# An antibody Fv against a Nannocystis DUF971 protein

The binder covers a patch of the Nannocystis DUF971 domain-containing protein made of an exposed strand, neighbouring helices and the loops around them. All structures and binding effects described here are predicted by computation, and none is measured in a laboratory.

Target: MTVPVDLAHHVRDNALEIAWADGLRVRLPVPLLRGWCPCATCQGHAPGLRFHDHGDAITLGHAEEVGAYALGLRFSDGHDSGIFSWSFLRALAEGREPQRV

Starting Fv: VH: QVQLVQSGAEVKKPGSSVKVSCKTSGGIFRYSAINWVRQAPGQGPEWMGRVILIDDKTNYAQKFQGRITITADKSTSTAYMELSSLTSEDTAIYYCARDYYVGRYYWFDYWGQGTLVTVSS VL: QSVLTQPPSASGTPGQRVTISCSGSSSNIGRGGVNWYQHLPGTAPKLLMSSYVPGASGVPARFSGSKSGTSASLAISGLRSEDEADYYCASWDLSLNVWVFGGGTKLTVL

The two are predicted to dock like this:
């Protein structure tokens, strides 16, 4: 899907806000992002992604762009292997089945 | 694009049952719930119940408990709502609507076009 | 009687700003946030915004929402004739474990 036009970390609300050119603007809770982490450690090798609840206390420690296609996130539990492509984040924002990178 | 497409209008006699279908185009996402909401003439929307797709757990509004059954067939991406023991007070437009339902997070975003059910003697 | 309270009607002229209120409780709007829907006769209701979706796809920026305590407000600036519709608020009620709705507000333009 398209690259976002805006990205903001709302520390008080513990959420990542993402906006796209078509007008969609979504606030994704950080624990939601952690639960959907697409890395092999979190998802294994089974088909289809699963949500894994790590509790409400998970916060975002660091975010950086990875190439032109994704966002790398480091969470407060030390987990930092998650690479969230823009299309993955768009699927989460729309409540569609996310695809592994 | 997610779209919910409902079965056509129905005319029913008092005492009978109606079963309305709701098909999700583009497949059904298992981390969703399918809700049923009705709106009778001159009244606001009334939530009837839901089915949570990952575990098939249902919740029904107390008003409809005992008369309503909500199910889902994941192989056809279709949810169903059956309402029994119909009276004229059940005449309404019936909507299905999807919410995103994962862990403790949900929001109510896509609606079907509505199904008019008329109950007349 | 609706669990959430909305005014039954609202009106404005083109170009004006109109607000529609929605009053709830600590068990719904206060904790669960608010969803706003636009409903044009003969069509499916359309999400305008929610707590997790400050702006739905295809919804003009002149639609905005706010929440304070157990009340919420939908604002429409630069009012246009195509904004004439029914507007509903909704919230998940944590005590009742159900979705609750307002009775709706019929917006008339002109």
């Amino acid at each position: 899907m398209t690259v976002p036009v805006d990205l903001a970390h709302h520390v008080r609300d513990n959420a990542l806000e993402i906006a796209w050119a078509d007008g969609l603007r979504v606030r994704l809770p950080v624990p939601l992002l952690r639960g959907w982490c697409p890395c092999a450690t979190c998802q294994g090798h089974a088909p289809g992604l699963r949500f894994h609840d790590h509790g409400d206390a998970i916060t975002l420690g660091h975010a950086e762009e990875v190439g032109a296609y994704a966002l790398g996130l480091r969470f407060s539990d030390g987990h930092d292997s998650g690479i969230f492509s823009w299309s993955f984040l768009r699927a989460l924002a729309e409540g569609r089945e996310p695809q592994r990178v | 694009q997610v779209q919910l497409v409902q079965s056509g209008a129905e005319v029913k006699k008092p005492g009978s049952s109606v079963k309305v279908s709701c098909k999700t185009s583009g497949g059904i996402f298992r981390y969703s719930a399918i809700n049923w909401v009705r709106q009778a003439p001159g009244q606001g929307p009334e939530w009837m119940g839901r089915v949570i797709l990952i575990d098939d757990k249902t919740n029904y509004a107390q008003k409809f408990q005992g008369r309503i059954t909500i199910t889902a067939d994941k192989s056809t991406s279709t949810a169903y709502m059956e309402l029994s023991s119909l009276t004229s007070e059940d005449t309404a437009i019936y909507y299905c609507a999807r919410d995103y339902y994962v862990g403790r997070y949900y929001w109510f975003d896509y609606w079907g076009q509505g199904t008019l059910v008329t109950v007349s003697s | 009687q609706s669990v959430l309270t909305q005014p039954p009607s609202a009106s404005g002229t083109p170009g004006q700003r109109v607000t529609i209120s929605c009053s709830g409780s600590s068990s719904n709007i206060g904790r669960g946030g608010v969803n706003w829907y636009q409903h044009l006769p003969g069509t499916a209701p359309k999400l305008l915004m929610s707590s997790y979706v400050p702006g739905a796809s295809g919804v003009p920026a002149r639609f905005s929402g706010s929440k304070s305590g157990t009340s919420a407000s939908l604002a429409i600036s630069g009012l246009r004739s195509e904004d004439e519709a029914d507007y509903y608020c909704a919230s998940w009620d944590l005590s009742l474990n159900v979705w609750v709705f307002g009775g709706g507000t019929k917006l008339t333009v002109l």

Numbering is sequential along each chain, not by an antibody scheme. Binder residues are marked VH or VL, and unmarked residues belong to the target. Each trial is compared with the baseline, the best design so far.

## The exposed strand

What is the expected effect of VL P54I/G55N, where the CDR-L2 proline rests on R25, V26 and R27 and the glycine pairs with the R25 backbone?

It is expected to enhance binding, and becomes the baseline. Isoleucine lies against R25 and R27 and adds a backbone hydrogen bond to R25, while asparagine keeps the glycine's bond and adds one to the G23 backbone. Proline has no backbone NH to donate, so better strand pairing is a plausible reason, though neither substitution is isolated.

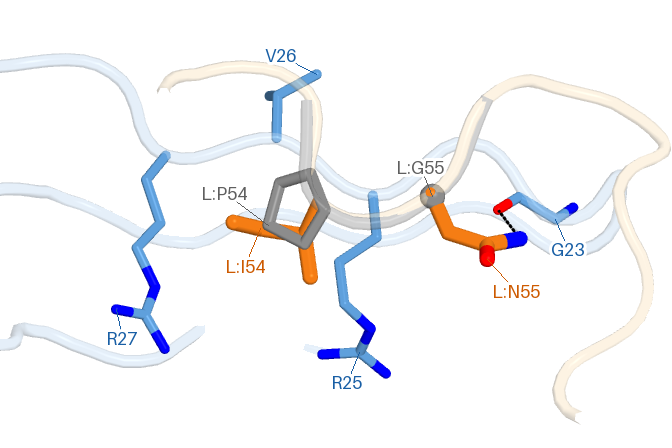
VL P54I/G55N beside G23, R25, V26 and R27, with old side chains gray, new ones orange and target residues blue. In every panel, a dashed line is a polar contact in that particular model; the description keeps to bonds found in a majority of the models.

With VL S57A, which removes a hydroxyl bonded to D22, is binding tightened or loosened?

Tightened, by the look of the prediction, and the substitution is kept. Alanine settles against L24, suggesting that a small nonpolar contact is worth more here than a hydrogen bond that water can replace.

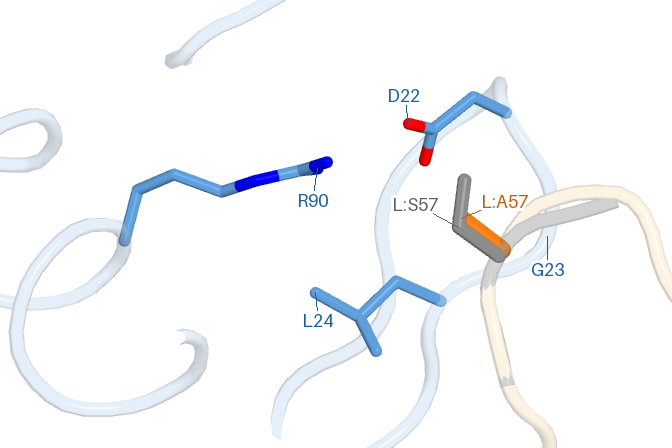
VL S57A beside D22, G23, L24 and R90.

## The heavy-chain loops and CDR-L2

Is VH I28Y/R104Y with VL S51Q affinity-enhancing or affinity-reducing? Only the arginine has steady target contacts, including salt bridges to D53 and D56.

It is expected to be enhancing, and all three substitutions join the baseline. VH Y104 leans on D56 without the salt bridges, VH V102 gains contact with L32, and the other two new residues have no steady partner. These contacts do not clearly explain the gain.

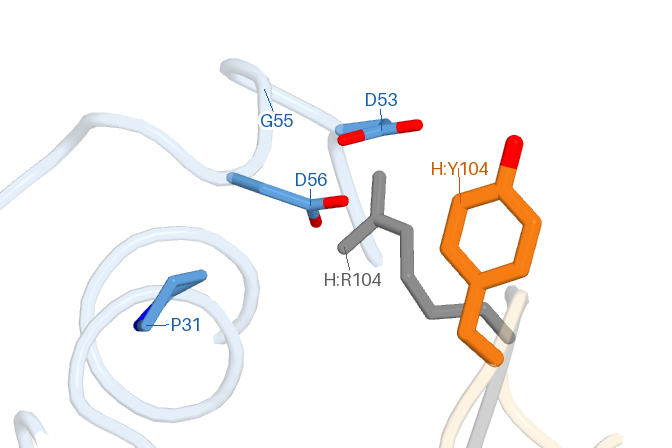
VH R104Y near P31, D53 and D56.

What is the expected outcome of VH Y100M with VL I54E? The tyrosine hydrogen-bonds to W36 and rests on G95, and the isoleucine lies against R25 and R27.

Predicted binding is greatly diminished. Methionine only grazes L32, L92 and G95. Glutamate keeps the strand contacts and forms a salt bridge with R27, but sits near the like-charged E17. The lost W36 bond, repulsion or both may be responsible.

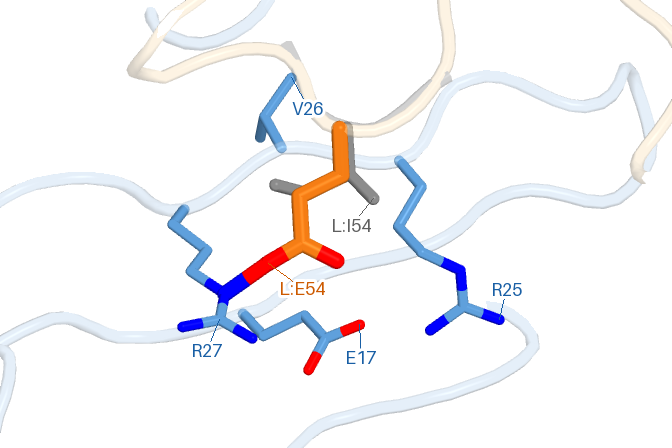
VL I54E near E17, R25 and R27.

Does binding get worse or better with VH Y104N/W107Y, which replaces rings touching D56 and L32 respectively?

Most likely neither, as modelled, so the baseline stays. Asparagine only brushes D56, while the new tyrosine touches L32, L92 and A93 and bonds to the L92 backbone. VH Y28 gains hydrogen bonds to R50 and G95, but VL A57 leaves L24. Gains and losses may cancel.

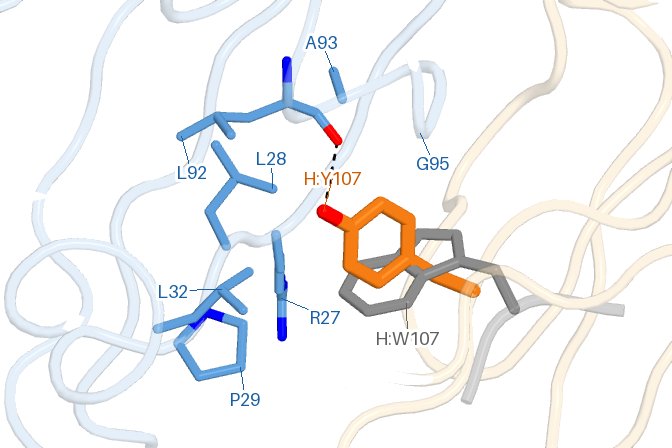
VH W107Y near L32, L92 and A93.

Does VH Y31W improve, impair or maintain binding? The tyrosine lies against W36 and F51 and bonds to the F51 backbone.

It is predicted to impair binding. Tryptophan touches W36, R50 and F51 but loses the hydrogen bond, for which a larger ring apparently cannot compensate.

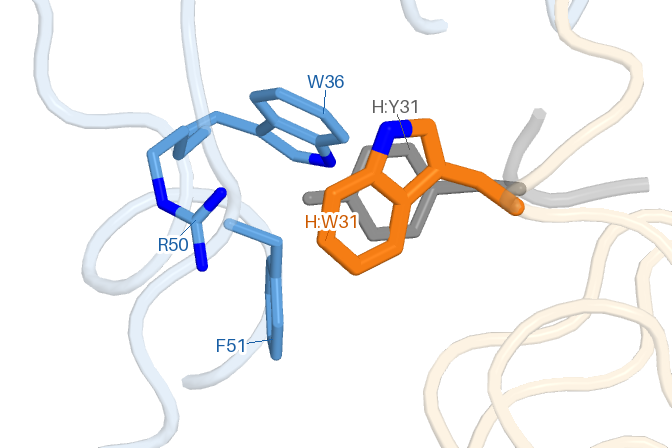
VH Y31W beside W36, R50 and F51.

What effect is expected from VL I54Y/A57I, which enlarges the residue over R25 and R27 and the one against L24?

It is expected to diminish binding sharply. Both positions keep their partners, and tyrosine adds a hydrogen bond to R27, so the contacts do not explain the loss. The extra bulk may fit poorly.

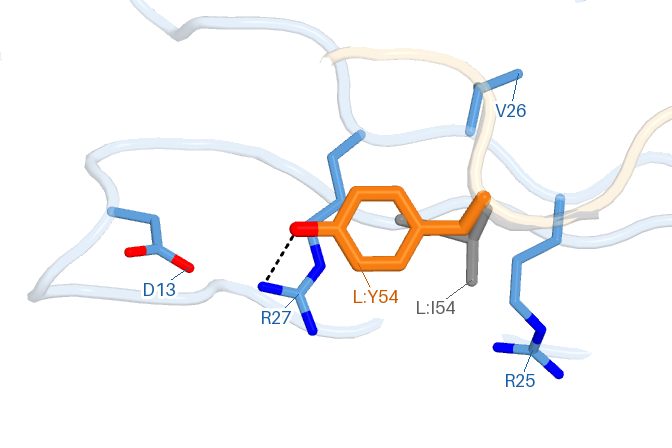
VL I54Y near D13, R25 and R27.

Is binding tightened or loosened by VH Y31N/Y100F with VL A57S? The tyrosines bond to the F51 backbone and W36 respectively, and the alanine touches L24.

Much loosened, by the look of the model. Asparagine scarcely reaches F51, phenylalanine meets L32 and G95 without bonding to W36, and serine trades L24 for D22. The serine reverses an earlier gain, and losing both tyrosine bonds probably adds to the cost.

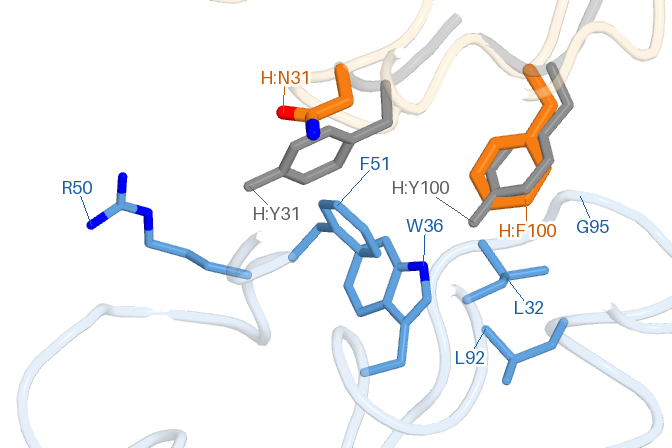
VH Y31N/Y100F near L32, W36, F51 and G95.

Is VH F29S/Y31F with VL Y52W expected to enhance or reduce affinity? VH F29 nestles among W36 and G95 to P98, VH Y31 meets W36 and F51, and VL Y52 touches P29 and pairs with the R27 backbone.

It is expected to reduce affinity greatly. Serine only skims E97, and the new phenylalanine touches W36 and E97 but loses F51. Tryptophan preserves the light-chain contacts, so the CDR-H1 losses seem the likelier cause, despite a salt bridge gained between VH R30 and E97.

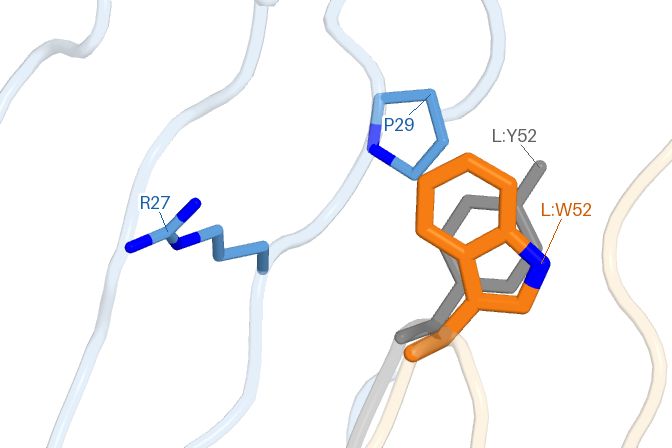
VL Y52W beside R27 and P29.

## The strand and the helix end at E94

What outcome is expected for VH D55N with VL I54P/A57S? The aspartate has no steady contact, while the light-chain pair covers L24, R25 and R27.

Predicted binding is far weaker, and no reliable bound arrangement emerges from which to read contacts. Restoring two starting residues plausibly undermines the hold on the strand.

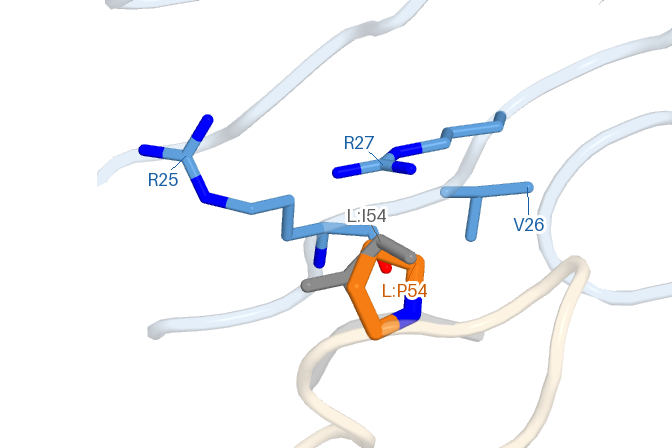
VL I54P with R25, V26 and R27.

Is binding worse or better with VH D109Y and VL Y52I/A56W? The aspartate grazes E94, the tyrosine meets R27 and P29, and the alanine lightly touches G23 and L24.

Most likely neither, by the computation, and the baseline is retained. The new tyrosine and tryptophan both reach E94, tryptophan also covers L24, and isoleucine keeps the old contacts while adding V26. However, VH R98 loses its bonds to the E94 and G95 backbone, which may offset the added packing.

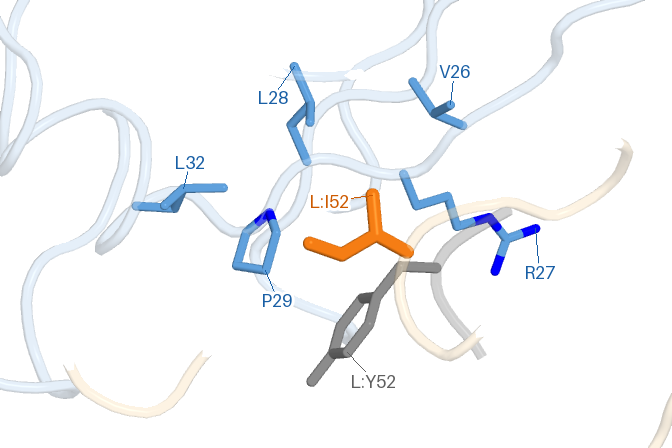
VL Y52I near V26, R27 and P29.

Does VH Y110F, at a residue that just brushes E94, improve, impair or maintain binding?

It likely maintains predicted binding, and is not adopted. Phenylalanine is equally peripheral, so the hydroxyl appears dispensable, although VH V102 slips off L32.

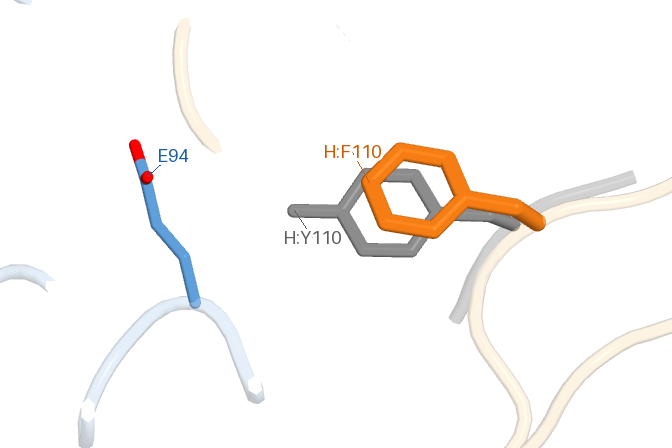
VH Y110F beside E94.

What is the expected effect of VL I54P/A57S alone, at the positions covering L24, R25 and R27?

It is expected to diminish binding greatly. Proline touches R25, V26 and R27 but loses the backbone bond to R25, and serine exchanges L24 for D22. This pair is therefore damaging without VH D55N, probably through poorer strand pairing and packing.

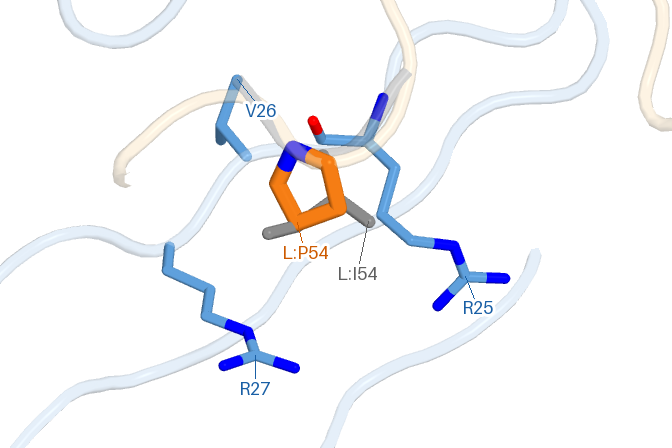
VL I54P beside R25, V26 and R27.

## Around R50, W36 and the strand

Is binding tightened or loosened by VH R30E with VL V53E/N55D? The arginine sits near the like-charged R50, the valine skims L24 to V26, and the asparagine bonds to the G23 and R25 backbone.

Greatly loosened in the prediction, which cannot place the Fv with confidence. Acidic side chains along a strand near E17 and D22 may be repelled, but no single substitution can be blamed.

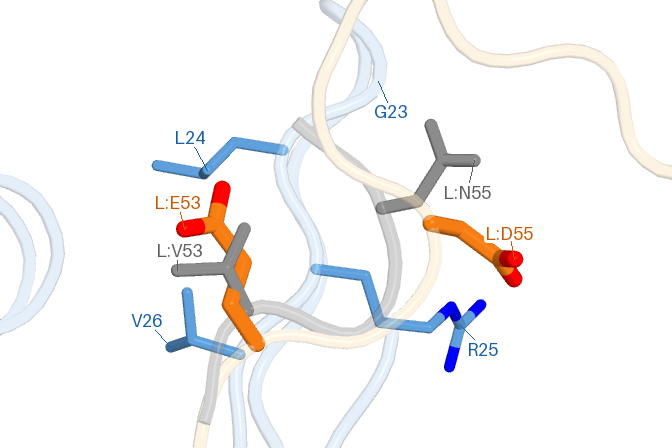
VL V53E/N55D with G23, L24, R25 and V26.

Is VH R30V, which removes that positive charge near R50, affinity-enhancing or affinity-reducing?

It is expected to be neither, so the baseline stands. Valine finds no steady partner, while VL V53 gains V26 and VH V102 loses L32. The apparent repulsion probably costs little.

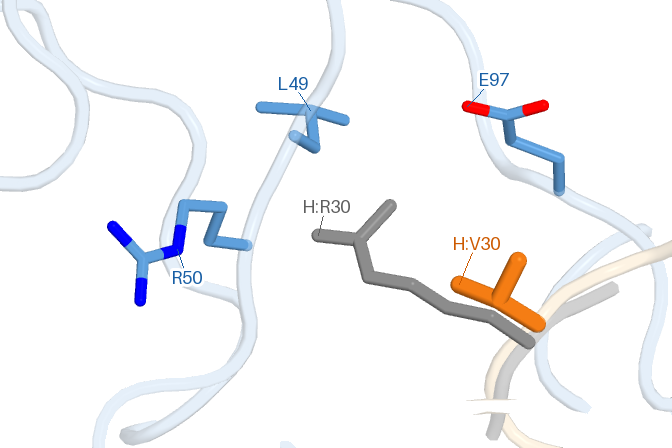
VH R30V near L49, R50 and E97.

What is the expected outcome of VH Y100L with VL I54V, replacing the tyrosine at W36 and G95 and the isoleucine at R25 and R27?

Binding is probably diminished, as modelled. Valine retains the strand contacts, whereas leucine keeps G95 but cannot hydrogen-bond to W36. That missing bond is the likelier cause, though it is not isolated.

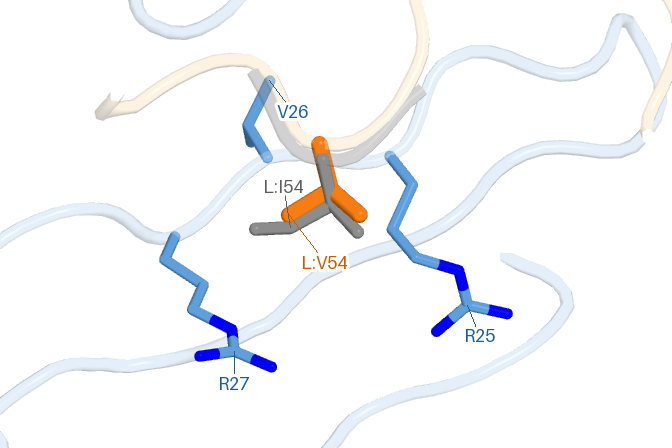
VL I54V beside R25, V26 and R27.

Does binding get worse or better with VL N55H, replacing the asparagine bonded to the G23 and R25 backbone?

Far worse, the prediction says, and the bound arrangement becomes uncertain. The histidine ring may be unable to fit and bond where the compact amide does.

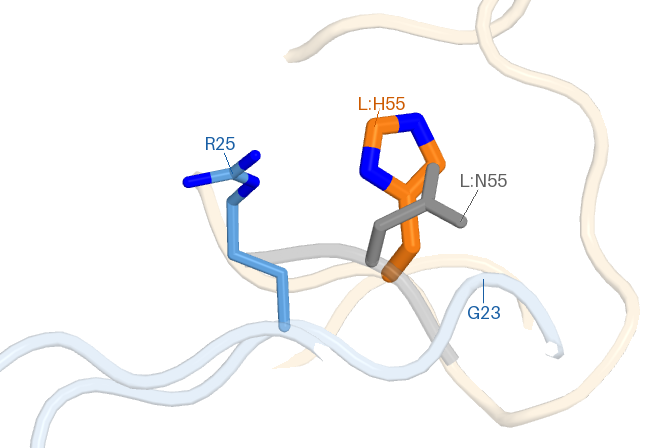
VL N55H laid onto the baseline pose, beside G23 and R25.

## The whole interface

The best design comes from the third trial and carries VH I28Y/R104Y and VL S51Q/P54I/G55N/S57A. It is predicted to bind far better than the start, with a confidently modelled interface.

Final Fv: VH: QVQLVQSGAEVKKPGSSVKVSCKTSGGYFRYSAINWVRQAPGQGPEWMGRVILIDDKTNYAQKFQGRITITADKSTSTAYMELSSLTSEDTAIYYCARDYYVGYYYWFDYWGQGTLVTVSS VL: QSVLTQPPSASGTPGQRVTISCSGSSSNIGRGGVNWYQHLPGTAPKLLMSQYVINAAGVPARFSGSKSGTSASLAISGLRSEDEADYYCASWDLSLNVWVFGGGTKLTVL

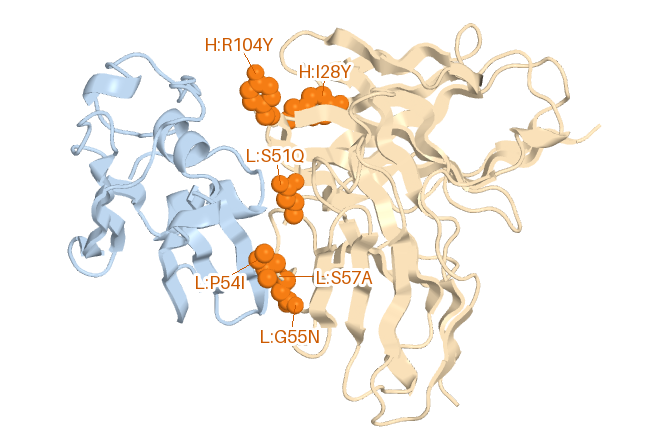
The final complex, with the target pale blue, the binder pale orange and side chains that differ from the start as orange spheres.

What does this target want from a binder?

Along D22 to R27, the predictions favor backbone pairing through VL Y52, VL I54, VL N55 and VL G58. The preferred side chains are a branched nonpolar one at VL 54, a compact neutral amide at VL 55 and a small alanine at VL 57 against L24.

Around W36 and F51, they favor an aromatic VH F29 and tyrosines at VH 31 and VH 100 that both pack and hydrogen-bond, although only VH 31 is tested alone. VH R98 holds the E94 and G95 backbone. VH 30, VH 107 and VH 110 appear more tolerant of change.

The predictions argue against histidine at VL 55, serine at VL 57 and tryptophan at VH 31. They also disfavor combinations that put proline at VL 54, enlarge VL 54 and VL 57 together, or add acidic residues along the strand. Extra contacts alone do not reliably improve predicted binding, so the backbone pairing and tyrosine hydrogen bonds are the features to preserve first.